Mutating a minibinder against an Aspergillus methyltransferase domain-containing protein

Target sequence: MRGIEGSVKDFDQLFTQALNNLTPGGWFEICDFTVGVFSDDDSAEKAINMQRWRELLIEASTKFGKQLSVAKNYKQWMADAGFSNVQEDIRKVPFSPWAKDPKLKELGRYQQTNMLEVLEAYSLALMTRFLGWTVEDVNILLGEVRKELLDRRLHIYSRLYVVYGQKL

Starting binder, 78 residues: QDSDAEFIEELFELLSELIAYIPMALDGDDDDEESEEELKEVVKEVAKEIKEKAKNPEDLFKMAQRVLIALVRFLEDQ

This is the structural model for those sequences.
């Protein structure tokens, strides 16, 4: 609770300053990922370990005093700060190269490979330090997460929020 | 955000490498093992730079997200 309240104040200040610095008619855009595992089919429900990994990261960030996944609030917060014509566009970014669309396939290939390389570094740090997990237990979870990242039958994706508003 | 500006500048060359490999992917040839391995190596270099530049776990996470955002925005322009 305290983390989300602190984020509201921080972002109110950000958006107010952005609005004040715009010329009339100007637009401001903010672009950020949420921490989530989604699908249009039942893949996200089957990605049990990805879902647990997501939940643990959010728990760890809350204990650190930071909110990792607040982009879903940006539209309302920009409106509250006084922006007009606020629009929200949500992009699906695959976790693996499972999509037929060539651009989405390569985004998935990048995200899969990058996650496989960095997943261990920040998961170990956050989960041992803030959640009290042993290195052994973290590595067991990450092994299962890697299996899900490599499984192209799981049509899972992350969400990128693109939110923009205008000064009248 | 001087450190963010330095980070973006240092990643510029790696992002340029990713951009160079993307035309191969847009070719639609998914069976090209050589181009897949070359892309993986560039992505591993990006991950290595992120791990070296990050000051803490939150910074690592945010840096990884910023690179992905930049790639999404580049591909939208194609």
């Amino acid at each position: 609770m305290r983390g989300i309240e602190g984020s509201v104040k921080d972002f109110d200040q950000l958006f107010t300053q952005a609005l004040n610095n715009l010329t009339p008619g100007g637009w401001f855009e903010i672009c950020d990922f949420t921490v989530g595992v989604f699908s249009d089919d039942d893949s996200a429900e089957k990605a049990i370990n990805m879902q647990r990994w997501r939940e643990l990261l959010i728990e760890a960030s809350t204990k650190f005093g930071k909110q990792l996944s607040v982009a879903k609030n940006y539209k309302q917060w920009m409106a509250d700060a006084g922006f007009s014509n606020v629009q929200e566009d949500i992009r699906k970014v695959p976790f693996s190269p499972w999509a037929k669309d060539p651009k989405l396939k390569e985004l998935g290939r990048y995200q899969q490979t990058n996650m496989l390389e960095v997943l261990e570094a920040y998961s170990l740090a956050l989960m041992t330090r803030f959640l009290g997990w042993t290195v052994e237990d973290v590595n067991i979870l990450l092994g299962e997460v890697r299996k899900e990242l490599l499984d192209r039958r799981l049509h899972i994706y992350s969400r990128l929020y693109v939110v923009y508003g205008q000064k009248l | 955000q001087d450190s963010d500006a330095e980070f973006i500048e240092e990643l510029f060359e790696l992002l340029s490498e990713l951009i160079a490999y993307i035309p191969m992917a847009l070719d639609g040839d998914d069976d090209d093992e050589e181009s897949e391995e070359e892309l993986k190596e560039v992505v591993k270099e990006v991950a290595k730079e992120i791990k070296e530049k990050a000051k803490n776990p939150e910074d690592l996470f945010k840096m990884a997200q910023r690179v992905l955002i930049a790639l999404v925005r580049f591909l939208e322009d194609q």

The site combines a helical stretch of the target, from Pro102 to Leu126, with strand residues such as Phe33, Val93 and Leu160 and nearby loops. Binder helices 1 and 2 meet the helical stretch, while helix 3 also reaches the strands and loops. All structures and outcomes here are computed predictions, not laboratory measurements. Each trial mutates the running best, initially the starting binder.

Trial 1. Would one anticipate the Leu26Met, Phe61Leu, Ile69Val variant to bind less well than the running best?

Result: No, comparable binding is predicted, and the starting binder stays. In helix 3, the smaller Leu61 loses target Val35 and Val69 loses target Leu160. In helix 1, Met26 adds target Lys103 and Glu106 to its partners, so gains may offset losses.

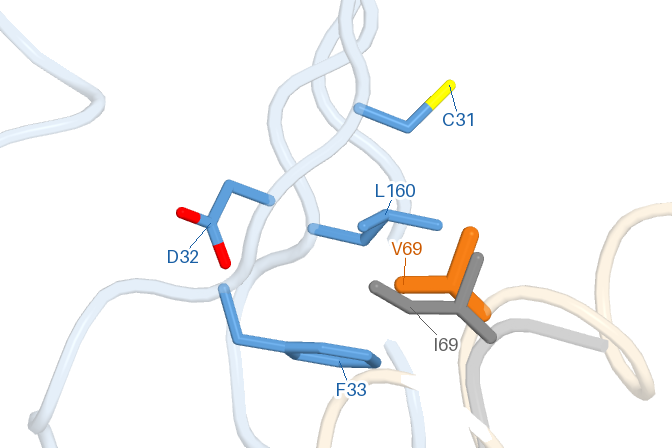
Ile69Val beside target Cys31, Phe33 and Leu160, with the old side chain gray, the new one orange and target residues blue. The close-ups each come from a single predicted structure, whose polar contacts are dashed; the text goes by what most predictions agree on, which may be fewer bonds.

Trial 2. What is the impact of Lys40Glu, Pro57Gly and Arg73Met on predicted binding strength?

Result: Predicted strength falls sharply, and the binder cannot be placed reliably. Previously, Lys40 lay against target Thr113, Pro57 met target Ala125 and Leu126, and Arg73 formed a salt bridge with target Glu29. Methionine cannot keep that bridge and glycine may loosen helix 3, but neither effect is isolated.

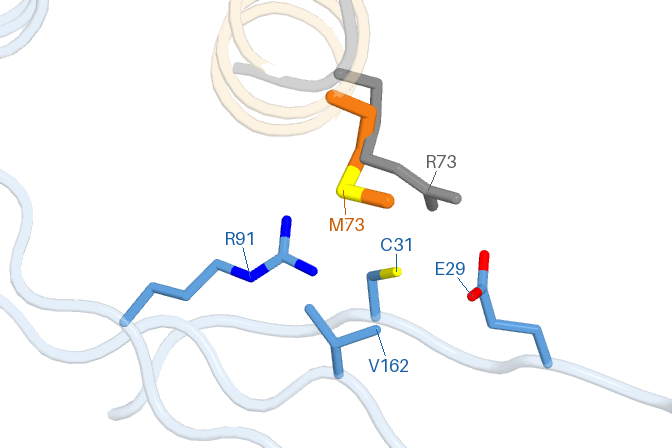
Arg73Met near target Glu29, Cys31 and Arg91.

Trial 3. Is the Ile50Asp, Leu68Gln, Val72Thr variant an upgrade or a downgrade?

Result: A large predicted downgrade, with no dependable bound structure. Ile50 only grazed the target, but binder Leu68 nestled among target Phe33, Val93, Tyr110 and Gln111, and Val72 against target Leu107 and Leu160. Polar groups are costly to bury without hydrogen-bond partners, so they probably suit this largely hydrophobic patch poorly.

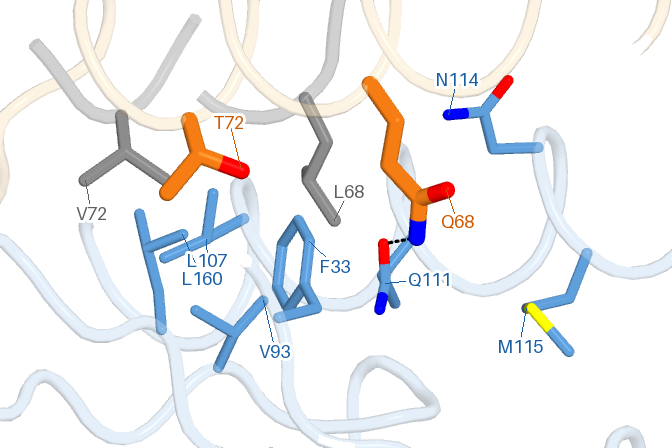
Leu68Gln and Val72Thr with target Phe33, Val93, Leu107 and Leu160.

Trial 4. Would one anticipate a drop in predicted binding with Val43Ile and Val72Pro?

Result: Yes, far weaker binding is predicted, and the binder's position becomes uncertain. Proline lacks a backbone amide hydrogen and may distort helix 3 where Val72 met target Leu107 and Leu160. Isoleucine also adds bulk in helix 2, where Val43 fitted against target Tyr110, Thr113 and Asn114.

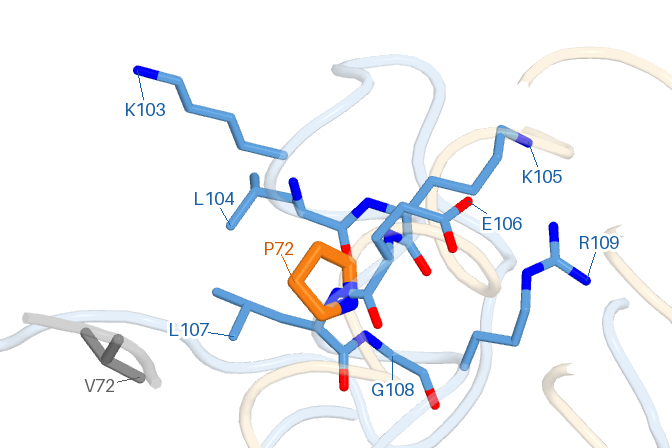
Val72Pro, overlaid on the earlier design's pose, with target Lys103 through Arg109.

Trial 5. How do Leu71Ala and Gln78Glu affect computed binding strength?

Result: Modelled strength drops steeply, leaving no trustworthy complex. Alanine is probably too short to cover target Leu107 and Tyr110 as Leu71 did. The terminal Gln78 hydrogen-bonded to target Lys103 through its backbone, which glutamate retains, though the added charge could matter too.

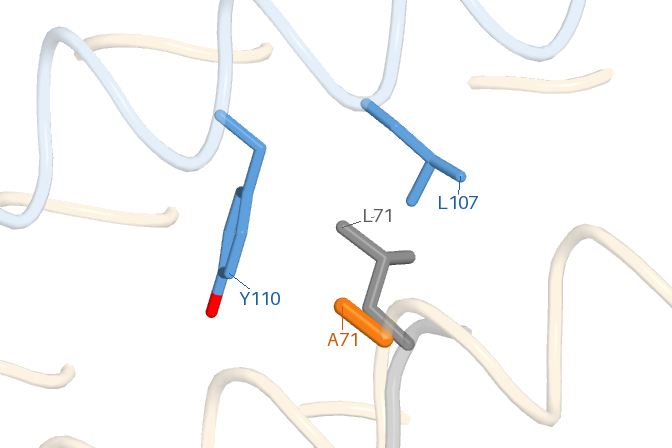
Leu71Ala beside target Leu107 and Tyr110.

Trial 6. For binding, is Glu36Arg with Leu39Pro an upgrade or a downgrade?

Result: A large downgrade is predicted. Both original helix 2 residues touched target Arg109. Arg36 still does, but trades a salt bridge for a like charge, while Pro39 loses the contact. Binder Lys40 and Val43 also lose target Thr113 and Asn114 respectively, suggesting a disturbed helix.

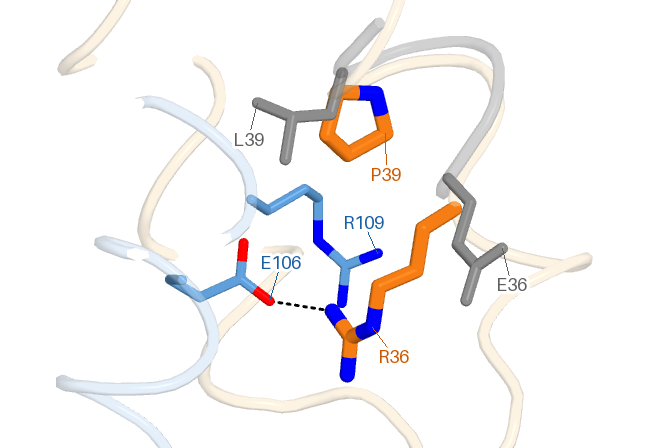
Glu36Arg and Leu39Pro near target Glu106 and Arg109.

Trial 7. Should one expect the Asp30Glu, Ala47Lys, Phe61Met variant to bind less well?

Result: Yes, much weaker binding is predicted, with no clear docking arrangement. Loop residue Asp30 only brushed target Lys105. Lysine may crowd the spot where Ala47 met target Glu117, despite the complementary charge. Methionine removes the ring lying against target Val35, Leu68 and Tyr122, although trial 1 tolerated leucine there.

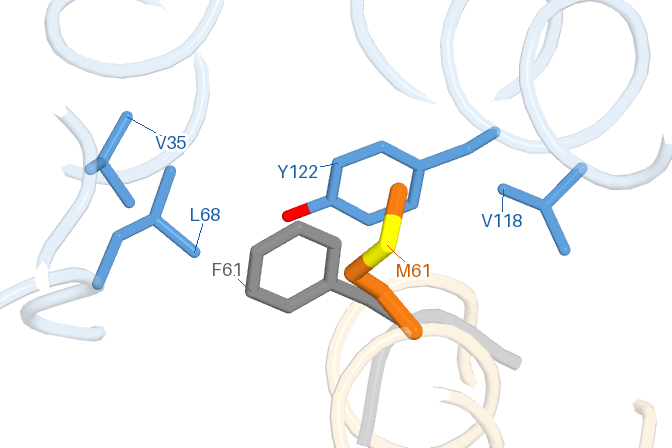
Phe61Met among target Val35, Leu68, Val118 and Tyr122.

Trial 8. What do Ala25Arg, Glu58Ser and Leu60Ile do to modelled binding strength?

Result: Predicted strength increases, and this variant becomes the running best. Arg25 forms a salt bridge with target Glu106, which alanine merely touched. Ser58 stays against target Phe64 and hydrogen-bonds to target Lys66, which gains a salt bridge with binder Asp59. Ile60 keeps target Ala121 and Tyr122 and adds Val118. Charge pairing and hydrophobic fit may both contribute.

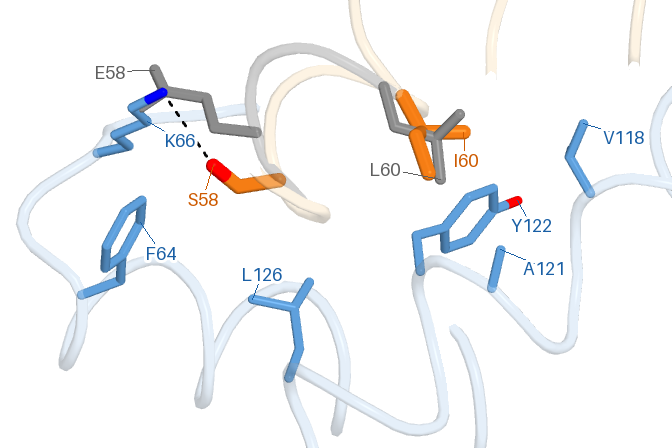
Leu60Ile and Glu58Ser with target Phe64, Lys66, Val118 and Tyr122.

Trial 9. Is the Leu18Val, Glu49Ala variant an upgrade or a downgrade?

Result: A predicted upgrade, so both mutations join the running best. In helix 1, Val18 touches target Tyr110 as leucine did, while position 49 in helix 2 has no consistent target partner before or after. Binder Lys62 gains target Leu68, but binder Leu26 and Leu39 lose packing against target Glu106 and Arg109 respectively. These contacts do not explain the gain.

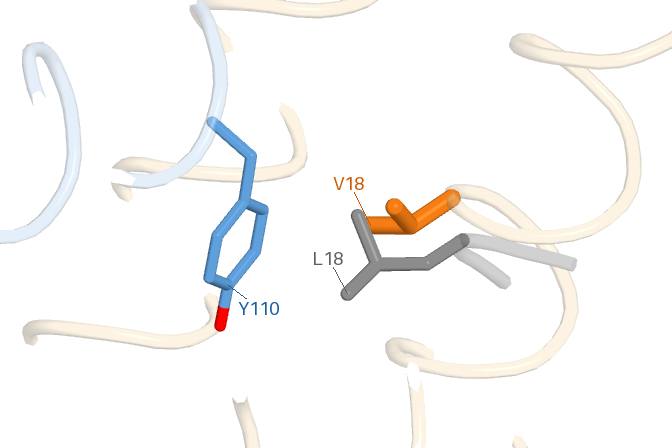
Leu18Val beside target Tyr110.

Trial 10. Would one anticipate poorer modelled binding from Tyr21Leu, Ile22Val and Pro57Leu?

Result: Yes, far poorer binding is predicted. Position 21 stays off the interface, and Val22 keeps target Glu106. Leu57 reaches beyond target Ala125 to Tyr122 and Leu126, yet binder Asp59 loses its salt bridge and Lys40 and Lys51 lose packing. The bulkier residue may shift the binder.

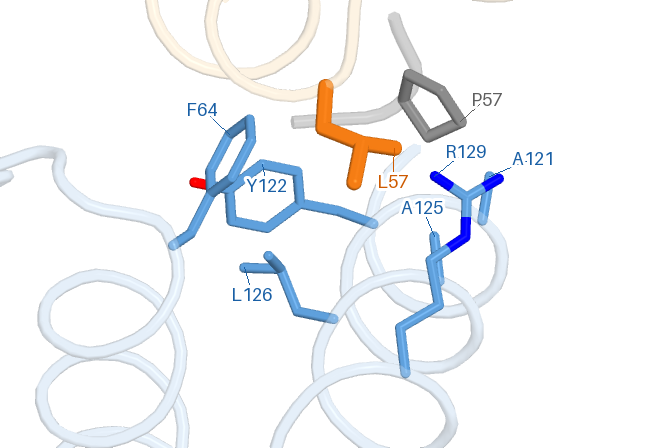
Pro57Leu with target Tyr122, Ala125, Leu126 and Arg129.

Trial 11. What is the impact of Glu36Asp, Val43Lys and Ile50Val, all in helix 2?

Result: Computed binding strength decreases greatly, and no reliable placement emerges. Lysine puts a long, charged chain where Val43 sat against target Tyr110, Thr113 and Asn114, a plausible mismatch. The shorter Asp36 may also struggle to reach target Arg109, while Ile50 had little contact to lose.

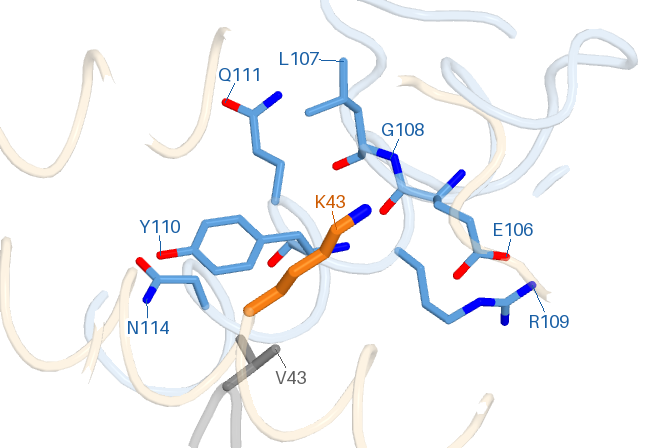
Val43Lys, overlaid on the earlier design's pose, near target Arg109, Tyr110 and Asn114.

Trial 12. Is Lys40Arg with Pro57Leu an upgrade or a downgrade?

Result: A large predicted downgrade, with the bound arrangement unresolved. Arginine keeps the charge of Lys40 beside target Thr113 but is bulkier. Leucine again replaces the proline beside target Ala125, hinting that this compact, rigid residue helps shape the early part of helix 3.

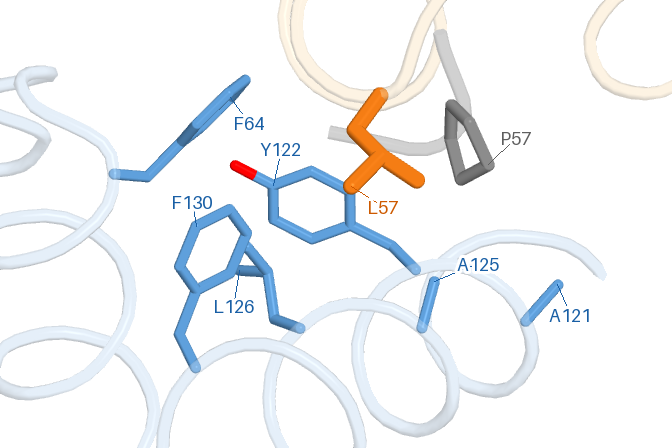
Pro57Leu with target Tyr122, Ala125, Leu126 and Phe130.

Trial 13. Would one expect the Asp4Leu, Asp59Gln variant to bind less well than the running best?

Result: Yes, weaker binding is predicted. Position 4 in helix 1 has no lasting target contact in either form. Neutral Gln59 gives up the salt bridge to target Lys66, and binder Lys62 loses target Asp32 and Leu68. The lost charge pairs probably outweigh new packing by binder Pro57 and Ile60.

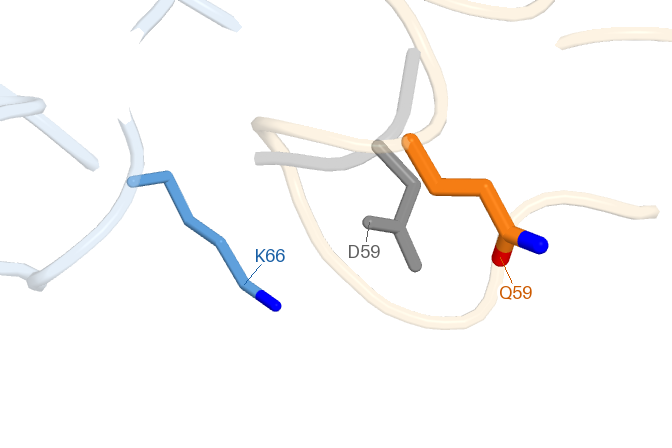
Asp59Gln beside target Lys66.

Trial 14. How do Ala47Ile, Pro57Val and Gln65Ile change computed binding strength?

Result: Predicted strength decreases greatly. Ile47 keeps target Glu117 and adds Val118, Val57 adds target Ala121 and Tyr122, and Ile65 keeps target Phe33. Binder Ile22, Lys40 and Val43, however, lose contacts along the target helix. Despite gains elsewhere, the extra hydrophobic bulk may seat the binder less well.

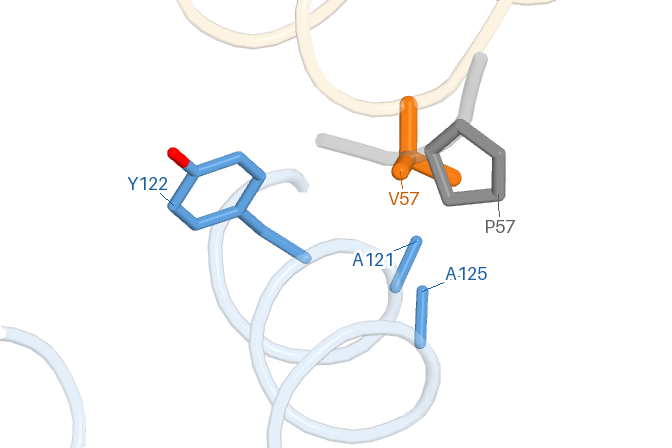
Pro57Val near target Ala121, Tyr122 and Ala125.

Trial 15. Is the Leu26Phe, Leu39Val, Leu71Asp variant an upgrade or a downgrade?

Result: A large downgrade is predicted, without a credible complex. Aspartate brings a charge to where Leu71 covered target Leu107 and Tyr110, probably sacrificing hydrophobic packing as alanine would. Phe26 might also crowd target Pro102 and Lys103, whereas Leu39 was only marginally in contact.

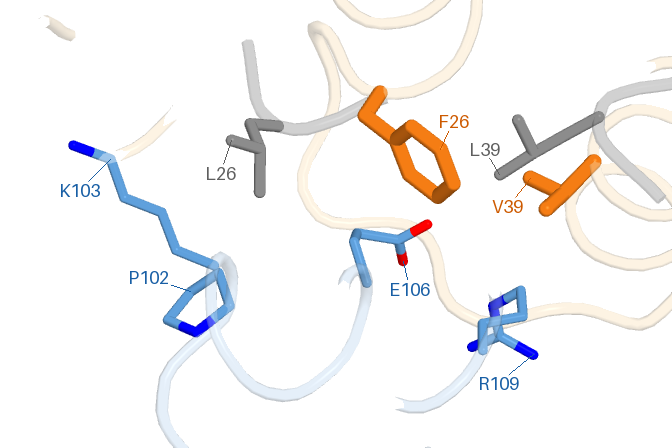
Leu26Phe and Leu39Val, overlaid on the earlier design's pose, with target Pro102, Lys103, Glu106 and Arg109.

The best design overall comes from trial 9 and carries Leu18Val, Ala25Arg, Glu49Ala, Glu58Ser and Leu60Ile. It is predicted to bind far better than the start, with a confidently modelled interface.

Final sequence: QDSDAEFIEELFELLSEVIAYIPMRLDGDDDDEESEEELKEVVKEVAKAIKEKAKNPSDIFKMAQRVLIALVRFLEDQ

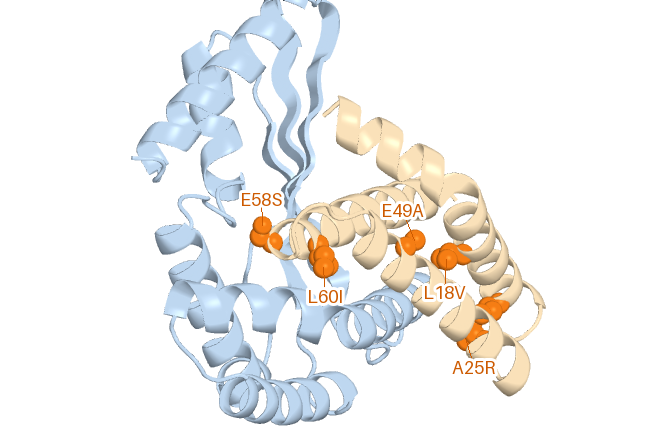
The final complex, with the target pale blue, the binder pale orange and side chains that differ from the start as orange spheres.

Against this target, the predictions favor a hydrophobic face on binder helix 3, with Leu68, Leu71 and Val72 covering target Phe33, Val93, Leu107, Tyr110 and Leu160, and binder Ile60 and Phe61 meeting target Tyr122. They also favor compact residues against the target's helical stretch: binder Val43, Ala47 and Pro57. Around these, they favor complementary charges, pairing binder Arg25, Glu36, Asp59, Lys62 and Arg73 with target Glu106, Arg109, Lys66, Asp32 and Glu29 respectively.

The predictions argue against polar or charged residues on the hydrophobic face, new prolines within helices, broken salt bridges and replacing Pro57, even where a substitute touches more of the target. Because every trial combines mutations, each single-position preference remains an inference.